Nanobody variants against a YigZ family protein

Our target is a YigZ family protein from Lactobacillaceae, and the sequence we use may be a single domain of it. The site has two neighbouring parts: the face of a helix, and a strand with the loop that leads into it.

Here is the target: MEKPFLLLAKSAQAQQTIKKSIFIAYVSPATSKMAALKFIEAIKQLHPKARHHCYAFLIGEQDQIQRESDNGEPAGTAGVPILEVLKMEQLHNVVAVVVRYFGGIKLGTGGLIRAYNSTTSLAITAAGICQRVKVSQFKLLIDYRQLAILQHFLAQQQIKINQITYKENITLSFSAPVSQAKQLKKAIINLLNARLTLTISDDGFEKIPYQSEK

And here is the starting binder, a nanobody of 125 residues: EVQLVESGGGLVQPGGSLTLSCAASGFSIRTKIMAWYRQAPGKKRELVAGIIGNVFTNYMDSVKGRFTISRDNAKNSVYLQMNSLRAEDTAVYYCATNLNPKGIVFDDASSYNLWGQGTLVTVSS

The predicted pose of the binder on its target:
């Protein structure tokens, strides 16, 4: 029942030409309303002669700050299509701006909706999508003889070790999804015959690759 | 002639500062995405900093808090202020832009089609 929390991997731009009009979309991660507004202003400065700087953004854990703007396009033809793409991709903490240079051929309401939608999708494809997951931080104090078996187990779980410190004993740290923390704790305690010191905290996030299922 | 020309490189001690400049000719930077890249010997060219308009900047993690990108549209120039320099900052630094953008990923060097000749920064004790 867990919905993925998806983010843009990077900021990106894409464009296309439709009936001689040029549509240029810019997308970026943004973790605050101020960051989104700064990005919008930057794109306006980049395209001062464009008549339309249409945008949408989703900010917050529950998308509680959301905005869209047609910016002089007919109502509902630009801002809403952009916002719909962001929502359909399940993106969070994201801003998108689409500028249009009119090419002399009117697209109509449906044409504009499709153009703003598809141009936004092109920019998202260029940016890539990653997943944010809640992680637990594991810190282990172990004996030198336990290191090889622990490293092998963590490799089998596709868990990257964050740090190993070699002193009288070994301190080892890694991160794992919160949903797996109890299972991993049990497995590691069994693996090492309960001969370890283990501290777990649940106060972080990490980004992992995301593969869309179509 | 359309070009970018970097200047301000040189030899500096660790912990020192340098300001790099990039002067553009033949086009206005006002409406361009501008970036600084660097290439250390034997390594691939990597993004250092990028700027969109006057208000949106991004930096590679290792330079955040130490380097500042800025632009002066009146002088048609972009700057990189480098503070707290380290040996690993030694590289040739390049200014870059894309005059006709199609599908830019900001930290992908192939997204940029106009490059300067570079200016060498050497950080050595």
């Amino acid at each position: 029942m867990e919905k993925p929390f998806l983010l843009l991997a990077k900021s990106a731009q894409a464009q296309q030409t439709i009936k001689k009009s040029i549509f240029i979309a810019y997308v970026s991660p943004a973790t605050s309303k101020m960051a989104a507004l700064k990005f919008i202003e930057a794109i306006k400065q980049l395209h001062p002669k464009a008549r339309h700087h249409c945008y949408a953004f989703l900010i917050g854990e529950q998308d509680q700050i959301q905005r869209e703007s047609d910016n002089g396009e007919p109502a509902g033809t630009a801002g809403v299509p952009i916002l719909e793409v962001l929502k359909m991709e399940q993106l969070h903490n994201v801003v998108a701006v689409v500028v249009r240079y009119f090419g002399g051929i009117k697209l109509g309401t449906g044409g504009l909706i499709r153009a703003y939608n598809s141009t936004t999708s092109l920019a998202i494809t260029a940016a890539g999508i990653c997943q944010r997951v809640k992680v637990s931080q594991f810190k282990l104090l172990i004996d030198y003889r336990q290191l090889a078996i622990l490293q092998h187990f963590l490799a089998q779980q596709q868990i990257k070790i964050n740090q190993i410190t070699y002193k009288e004993n070994i301190t080892l740290s890694f991160s794992a999804p919160v949903s797996q923390a109890k299972q991993l704790k049990k497995a590691i305690i069994n693996l090492l015959n309960a001969r370890l010191t283990l501290t777990i905290s649940d106060d972080g996030f990490e980004k992992i690759p995301y593969q869309s299922e179509k | 002639e359309v070009q970018l020309v970097e200047s301000g490189g040189g030899l500096v001690q660790p912990g020192g500062s340098l300001t790099l400049s990039c002067a553009a000719s033949g086009f206005s930077i006002r409406t361009k995405i501008m970036a600084w890249y660097r290439q250390a010997p034997g390594k691939k060219r990597e993004l250092v900093a990028g700027i969109i308009g006057n208000v949106f900047t991004n930096y590679m993690d290792s330079v955040k808090g130490r380097f500042t990108i800025s632009r002066d549209n009146a002088k048609n120039s972009v700057y990189l202020q480098m503070n707290s320099l380290r040996a690993e900052d030694t590289a040739v630094y390049y200014c870059a832009t894309n005059l006709n953008p199609k599908g830019i990923v900001f930290d992908d060097a192939s997204s940029y089609n106009l490059w300067g000749q570079g200016t060498l920064v050497t950080v050595s004790s």

Numbering runs sequentially along each chain and follows no antibody scheme. All structures and effects on binding are computed rather than measured, so they may be mistaken.

At the start, the binder's CDR1 and CDR2 loops cover the target's helix from K38 to L46. CDR3 runs along target residues K10 to Q15, with binder D107 forming a salt bridge to K10. We compare each variant with the running best and carry a substitution forward only when it improves the prediction.

We begin with T31I in CDR1, which gives a poorer predicted binder. The threonine rests against target L46 and P48, at the end of the helix. Isoleucine might seem a natural partner for these nonpolar residues, but the variant has no reliable pose, so we cannot tell whether the added bulk or the missing hydroxyl matters.

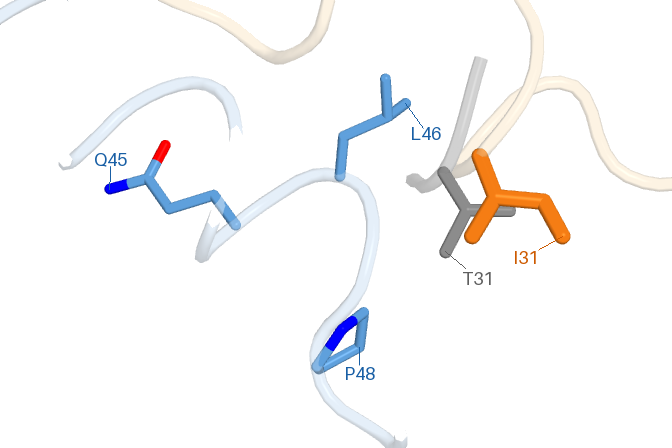
T31I is shown near target Q45, L46 and P48, with the old side chain in gray, the new one in orange and target residues in blue. The close-ups each come from a single predicted structure, whose polar contacts are dashed; some don't hold up in repeat predictions, and the text doesn't count them.

Next door, K32M also makes a poorer predicted binder. The lysine only grazes target L46, and with an uncharged methionine the complex cannot be placed with confidence. So faint a contact does little to explain the loss.

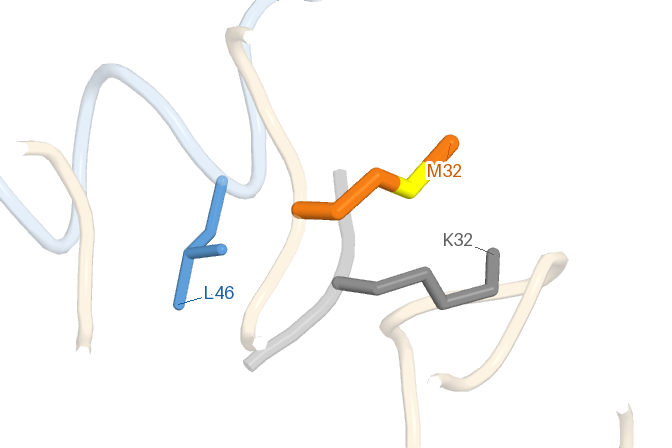
K32M is shown beside target L46.

In CDR2, F56L yields a far poorer predicted binder. The phenylalanine lies against F39 on the target's helix, while the leucine variant has no dependable pose. Both side chains are hydrophobic, which suggests that the size and flat shape of the ring count here.

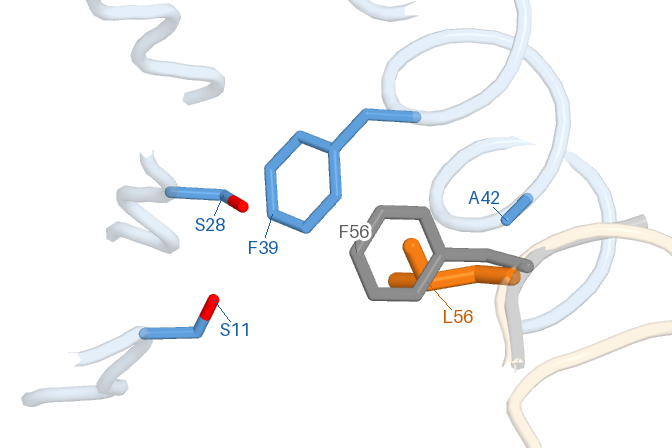
F56L is laid onto the earlier design's pose, among target S11, S28, F39 and A42.

Moving to CDR3, the F106K variant is a much poorer predicted binder. The ring sits against target S11, and its replacement by a flexible, charged chain leaves the binding arrangement uncertain. Plausibly, lysine cannot supply the same nonpolar surface.

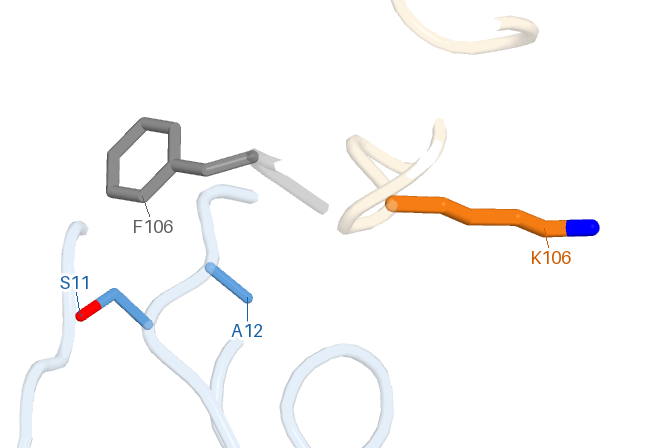
F106K is overlaid on the earlier design's pose, next to target S11 and A12.

Back in CDR1, R30L produces a far better predicted binder and becomes the running best. Arginine and leucine alike merely brush target Q45, and the contacts that change are over in CDR3. Binder V105 gains contact with target S11 and A12, and binder D107 adds a backbone hydrogen bond to target K10. Meanwhile, binder K102 and F106 ease away from target Q15 and S11, respectively, and binder I104 loses its backbone bond to target Q13. The leucine may act indirectly on how the loops sit, but the contacts do not explain so large a gain.

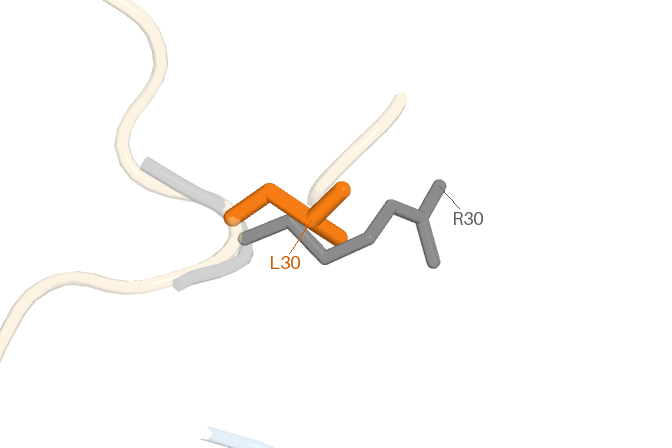
R30L is shown with no target residue close enough to be drawn.

With L30 in place, F106D gives a far poorer predicted binder. The phenylalanine now only skims target S11, yet the aspartate variant has no convincing pose. Both charges have fared badly here, so the ring may help support CDR3 even when it makes little direct contact.

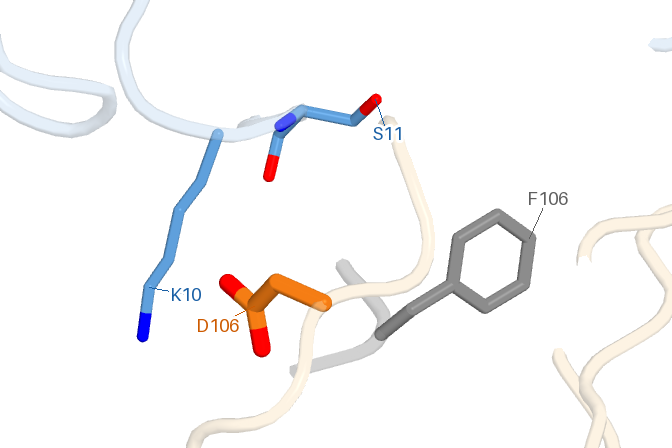
F106D is laid onto the earlier design's pose, near target K10 and S11.

I104L, also in CDR3, leaves us with a much poorer predicted binder. In the running best, the isoleucine leans on target K10; with leucine, no trustworthy pose emerges. The two are isomers that branch at different carbons, so this position is probably sensitive to shape as well as hydrophobicity.

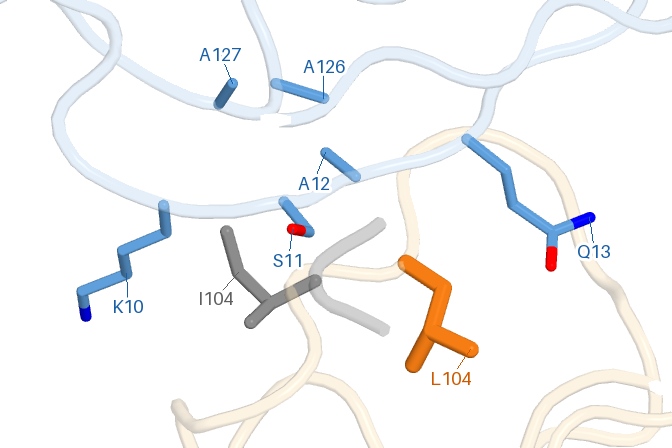
I104L appears with target K10 through Q13, A126 and A127.

A far poorer predicted binder also comes from P101Q. This CDR3 proline contacts target Q13, and the glutamine variant cannot be positioned reliably. Because proline restricts its own backbone, one reading is that it holds the loop in a shape suited to the target's strand.

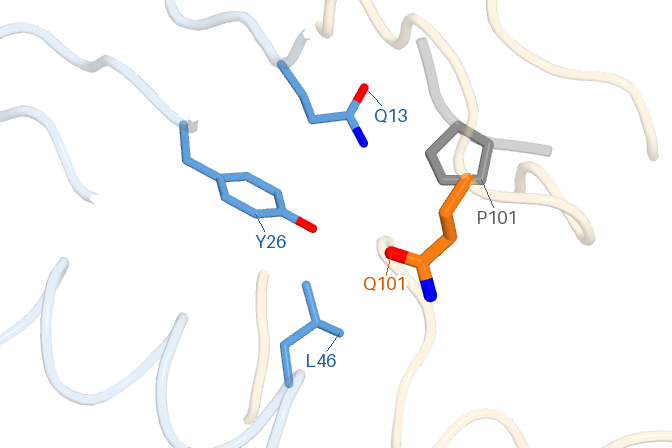
P101Q is shown with target Q13, Y26 and L46.

Returning to CDR2, F56Y is a far poorer predicted binder. The tyrosine keeps the contact with target F39, reaches A42 and forms a hydrogen bond to S28. Elsewhere, binder I104 regains its backbone bond to target Q13 and binder F106 returns to target S11. Binder V105 trades target S11 and A12 for K10, and binder T31 leaves target L46. Burying a hydroxyl may cost more than its new bond repays, a reminder that an added hydrogen bond need not improve a design.

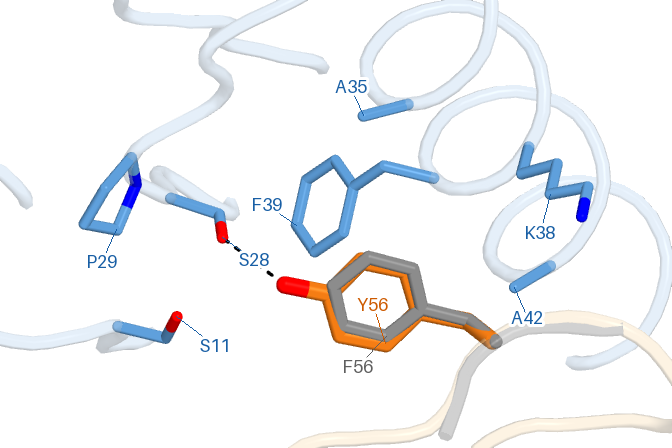
F56Y is shown among target residues including S28, K38, F39 and A42.

With P101H, we get a much poorer predicted binder. The proline that met target Q13 gives way to an aromatic, polar side chain, and the pose becomes uncertain. Histidine and glutamine both release proline's backbone constraint, which fits the idea that it shapes CDR3.

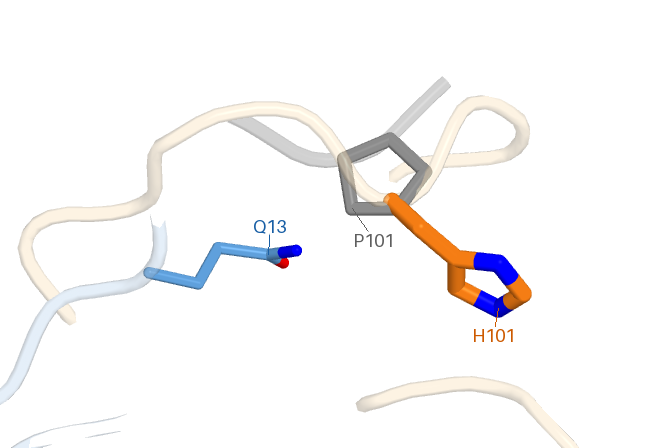
P101H is overlaid on the earlier design's pose, beside target Q13.

The CDR2 substitution G53H results in a far poorer predicted binder. The glycine makes only glancing contact with target Q45, and the histidine variant has no reliable placement. There may be no room for a ring so near the helix, or the loop may need backbone angles that favor glycine.

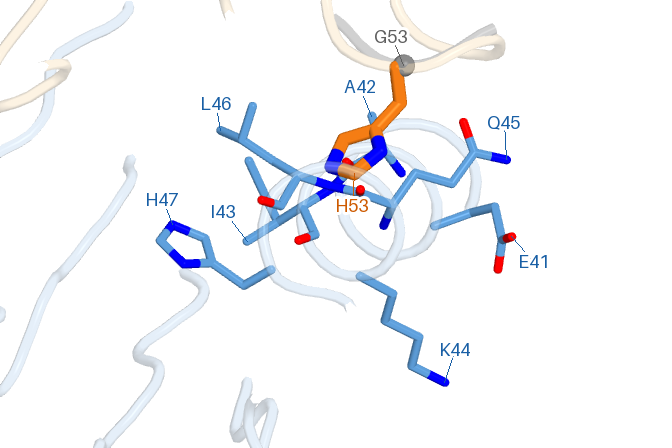
G53H is laid onto the earlier design's pose, alongside target E41 through H47.

G103I, in CDR3, makes a better predicted binder and joins L30 in the running best. The glycine formed a backbone-to-backbone hydrogen bond with target Q13, whereas the isoleucine settles against target A14. Its neighbours now do the backbone pairing, binder K102 with target Q15 and binder I104 with target Q13. Isoleucine favors an extended backbone, so it may help the loop lie along the strand while covering a small nonpolar side chain. Binder V55 also gains target Q45, although binder T31 loses target L46 and P48, and binder V105 loses target S11.

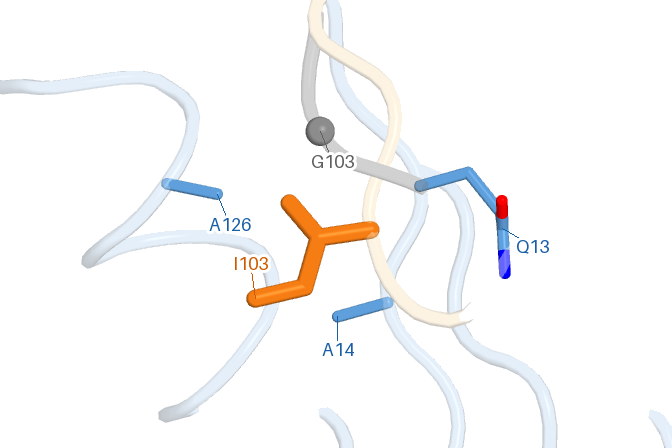
G103I is shown with target Q13, A14 and A126.

On this background, F106W is a far poorer predicted binder. The phenylalanine now pairs its backbone with that of target S11 and nestles against S11 and A12. Tryptophan keeps the S11 interactions but exchanges A12 for target F39, while binder V55 loses target Q45. The larger ring may fit less well between strand and helix, though these modest changes hardly account for the size of the drop.

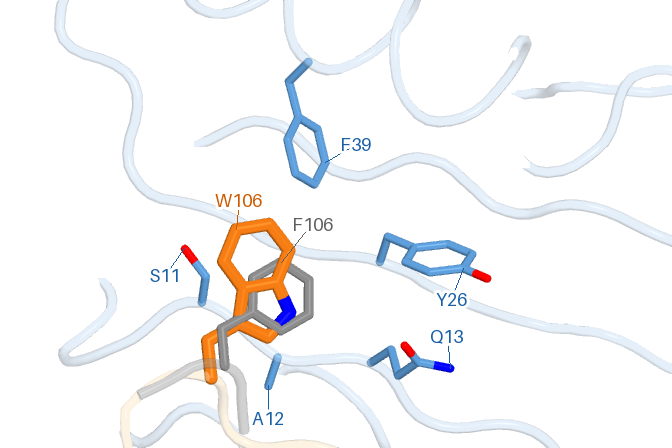
F106W appears among target S11, A12, Q13, Y26 and F39.

I104F gives a better predicted binder, and we carry it forward with L30 and I103. Like the isoleucine, the phenylalanine lies against target Q13 and bonds to its backbone. Around it, binder I52 gains target F39, binder F106 gains target Q13, and binder F56 trades target A42 for K38. The salt bridge from binder D107 to target K10 is lost. A flat ring may cover the glutamine better than a branched chain does, though leucine was tried before I103 was present and is not a direct comparison.

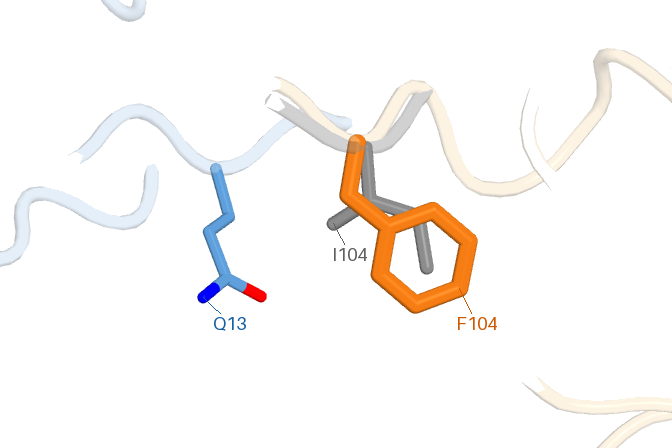
I104F is shown next to target Q13.

Adding a hydroxyl to that ring, F104Y, makes a far poorer predicted binder. Tyrosine retains both the backbone bond and the contact with target Q13, and binder V55 even gains target K38. The contacts offer no explanation; perhaps the hydroxyl is poorly accommodated.

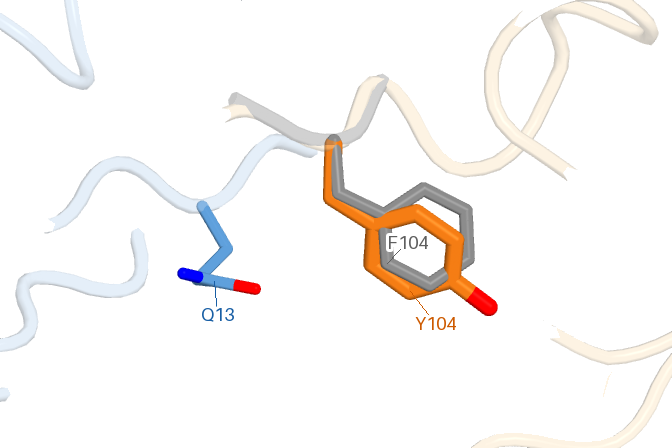
F104Y is shown beside target Q13.

The F106M variant is a poorer predicted binder. Methionine preserves the backbone bond to target S11 but gives up the ring's close fit against S11, A12 and Q13. Binder I52 also shifts from target F39 to I43, and binder F56 loses target K38. A flexible nonpolar chain seems an incomplete substitute for the ring.

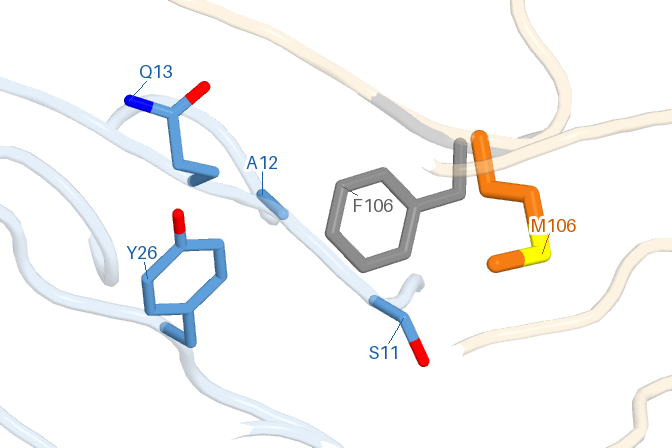
F106M appears with target S11, A12, Q13 and Y26.

The best design overall therefore carries R30L, G103I and I104F. It is a far better predicted binder than the start, and its interface is modelled with confidence.

Here is its sequence: EVQLVESGGGLVQPGGSLTLSCAASGFSILTKIMAWYRQAPGKKRELVAGIIGNVFTNYMDSVKGRFTISRDNAKNSVYLQMNSLRAEDTAVYYCATNLNPKIFVFDDASSYNLWGQGTLVTVSS

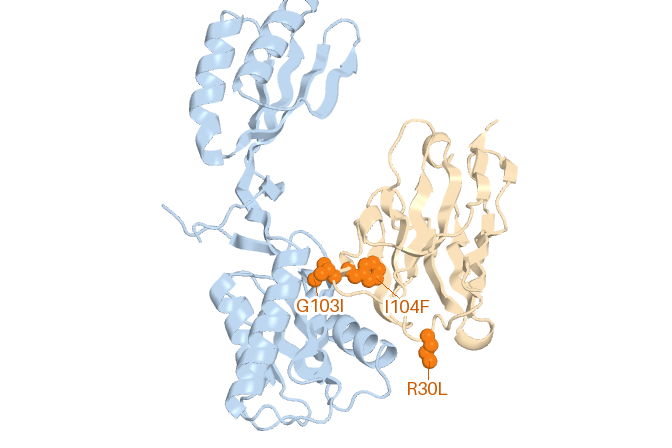
The whole final complex is shown with the target in pale blue, the binder in pale orange and the side chains changed by R30L, G103I and I104F as orange spheres.

So what does this target want from a binder? On its helix, the predictions favor nonpolar cover: binder I33 on target L46, I52 on target F39, A42 and L46, V55 on target E41, A42 and Q45, and F56 on target K38 and F39. Binder N54 adds a backbone hydrogen bond to target Q45. Of these binder positions only 56 was varied, and phenylalanine is preferred there to leucine or tyrosine. Nearby in the binder, the predictions favor leucine at 30 and keeping T31, K32 and G53, despite their limited direct contact.

Along the strand, they favor a CDR3 whose K102, F104 and F106 pair backbone to backbone with target Q15, Q13 and S11. That pairing comes with proline at binder position 101, isoleucine at 103 over target A14, and V105 against target K10 and A126. They argue against glutamine or histidine at 101, leucine at 104, a hydroxyl on the ring at 56 or 104, and a charge, a larger ring or a flexible chain at 106. At binder positions 56, 104 and 106 alike, plain phenylalanine gives the best predicted binder among the side chains tried.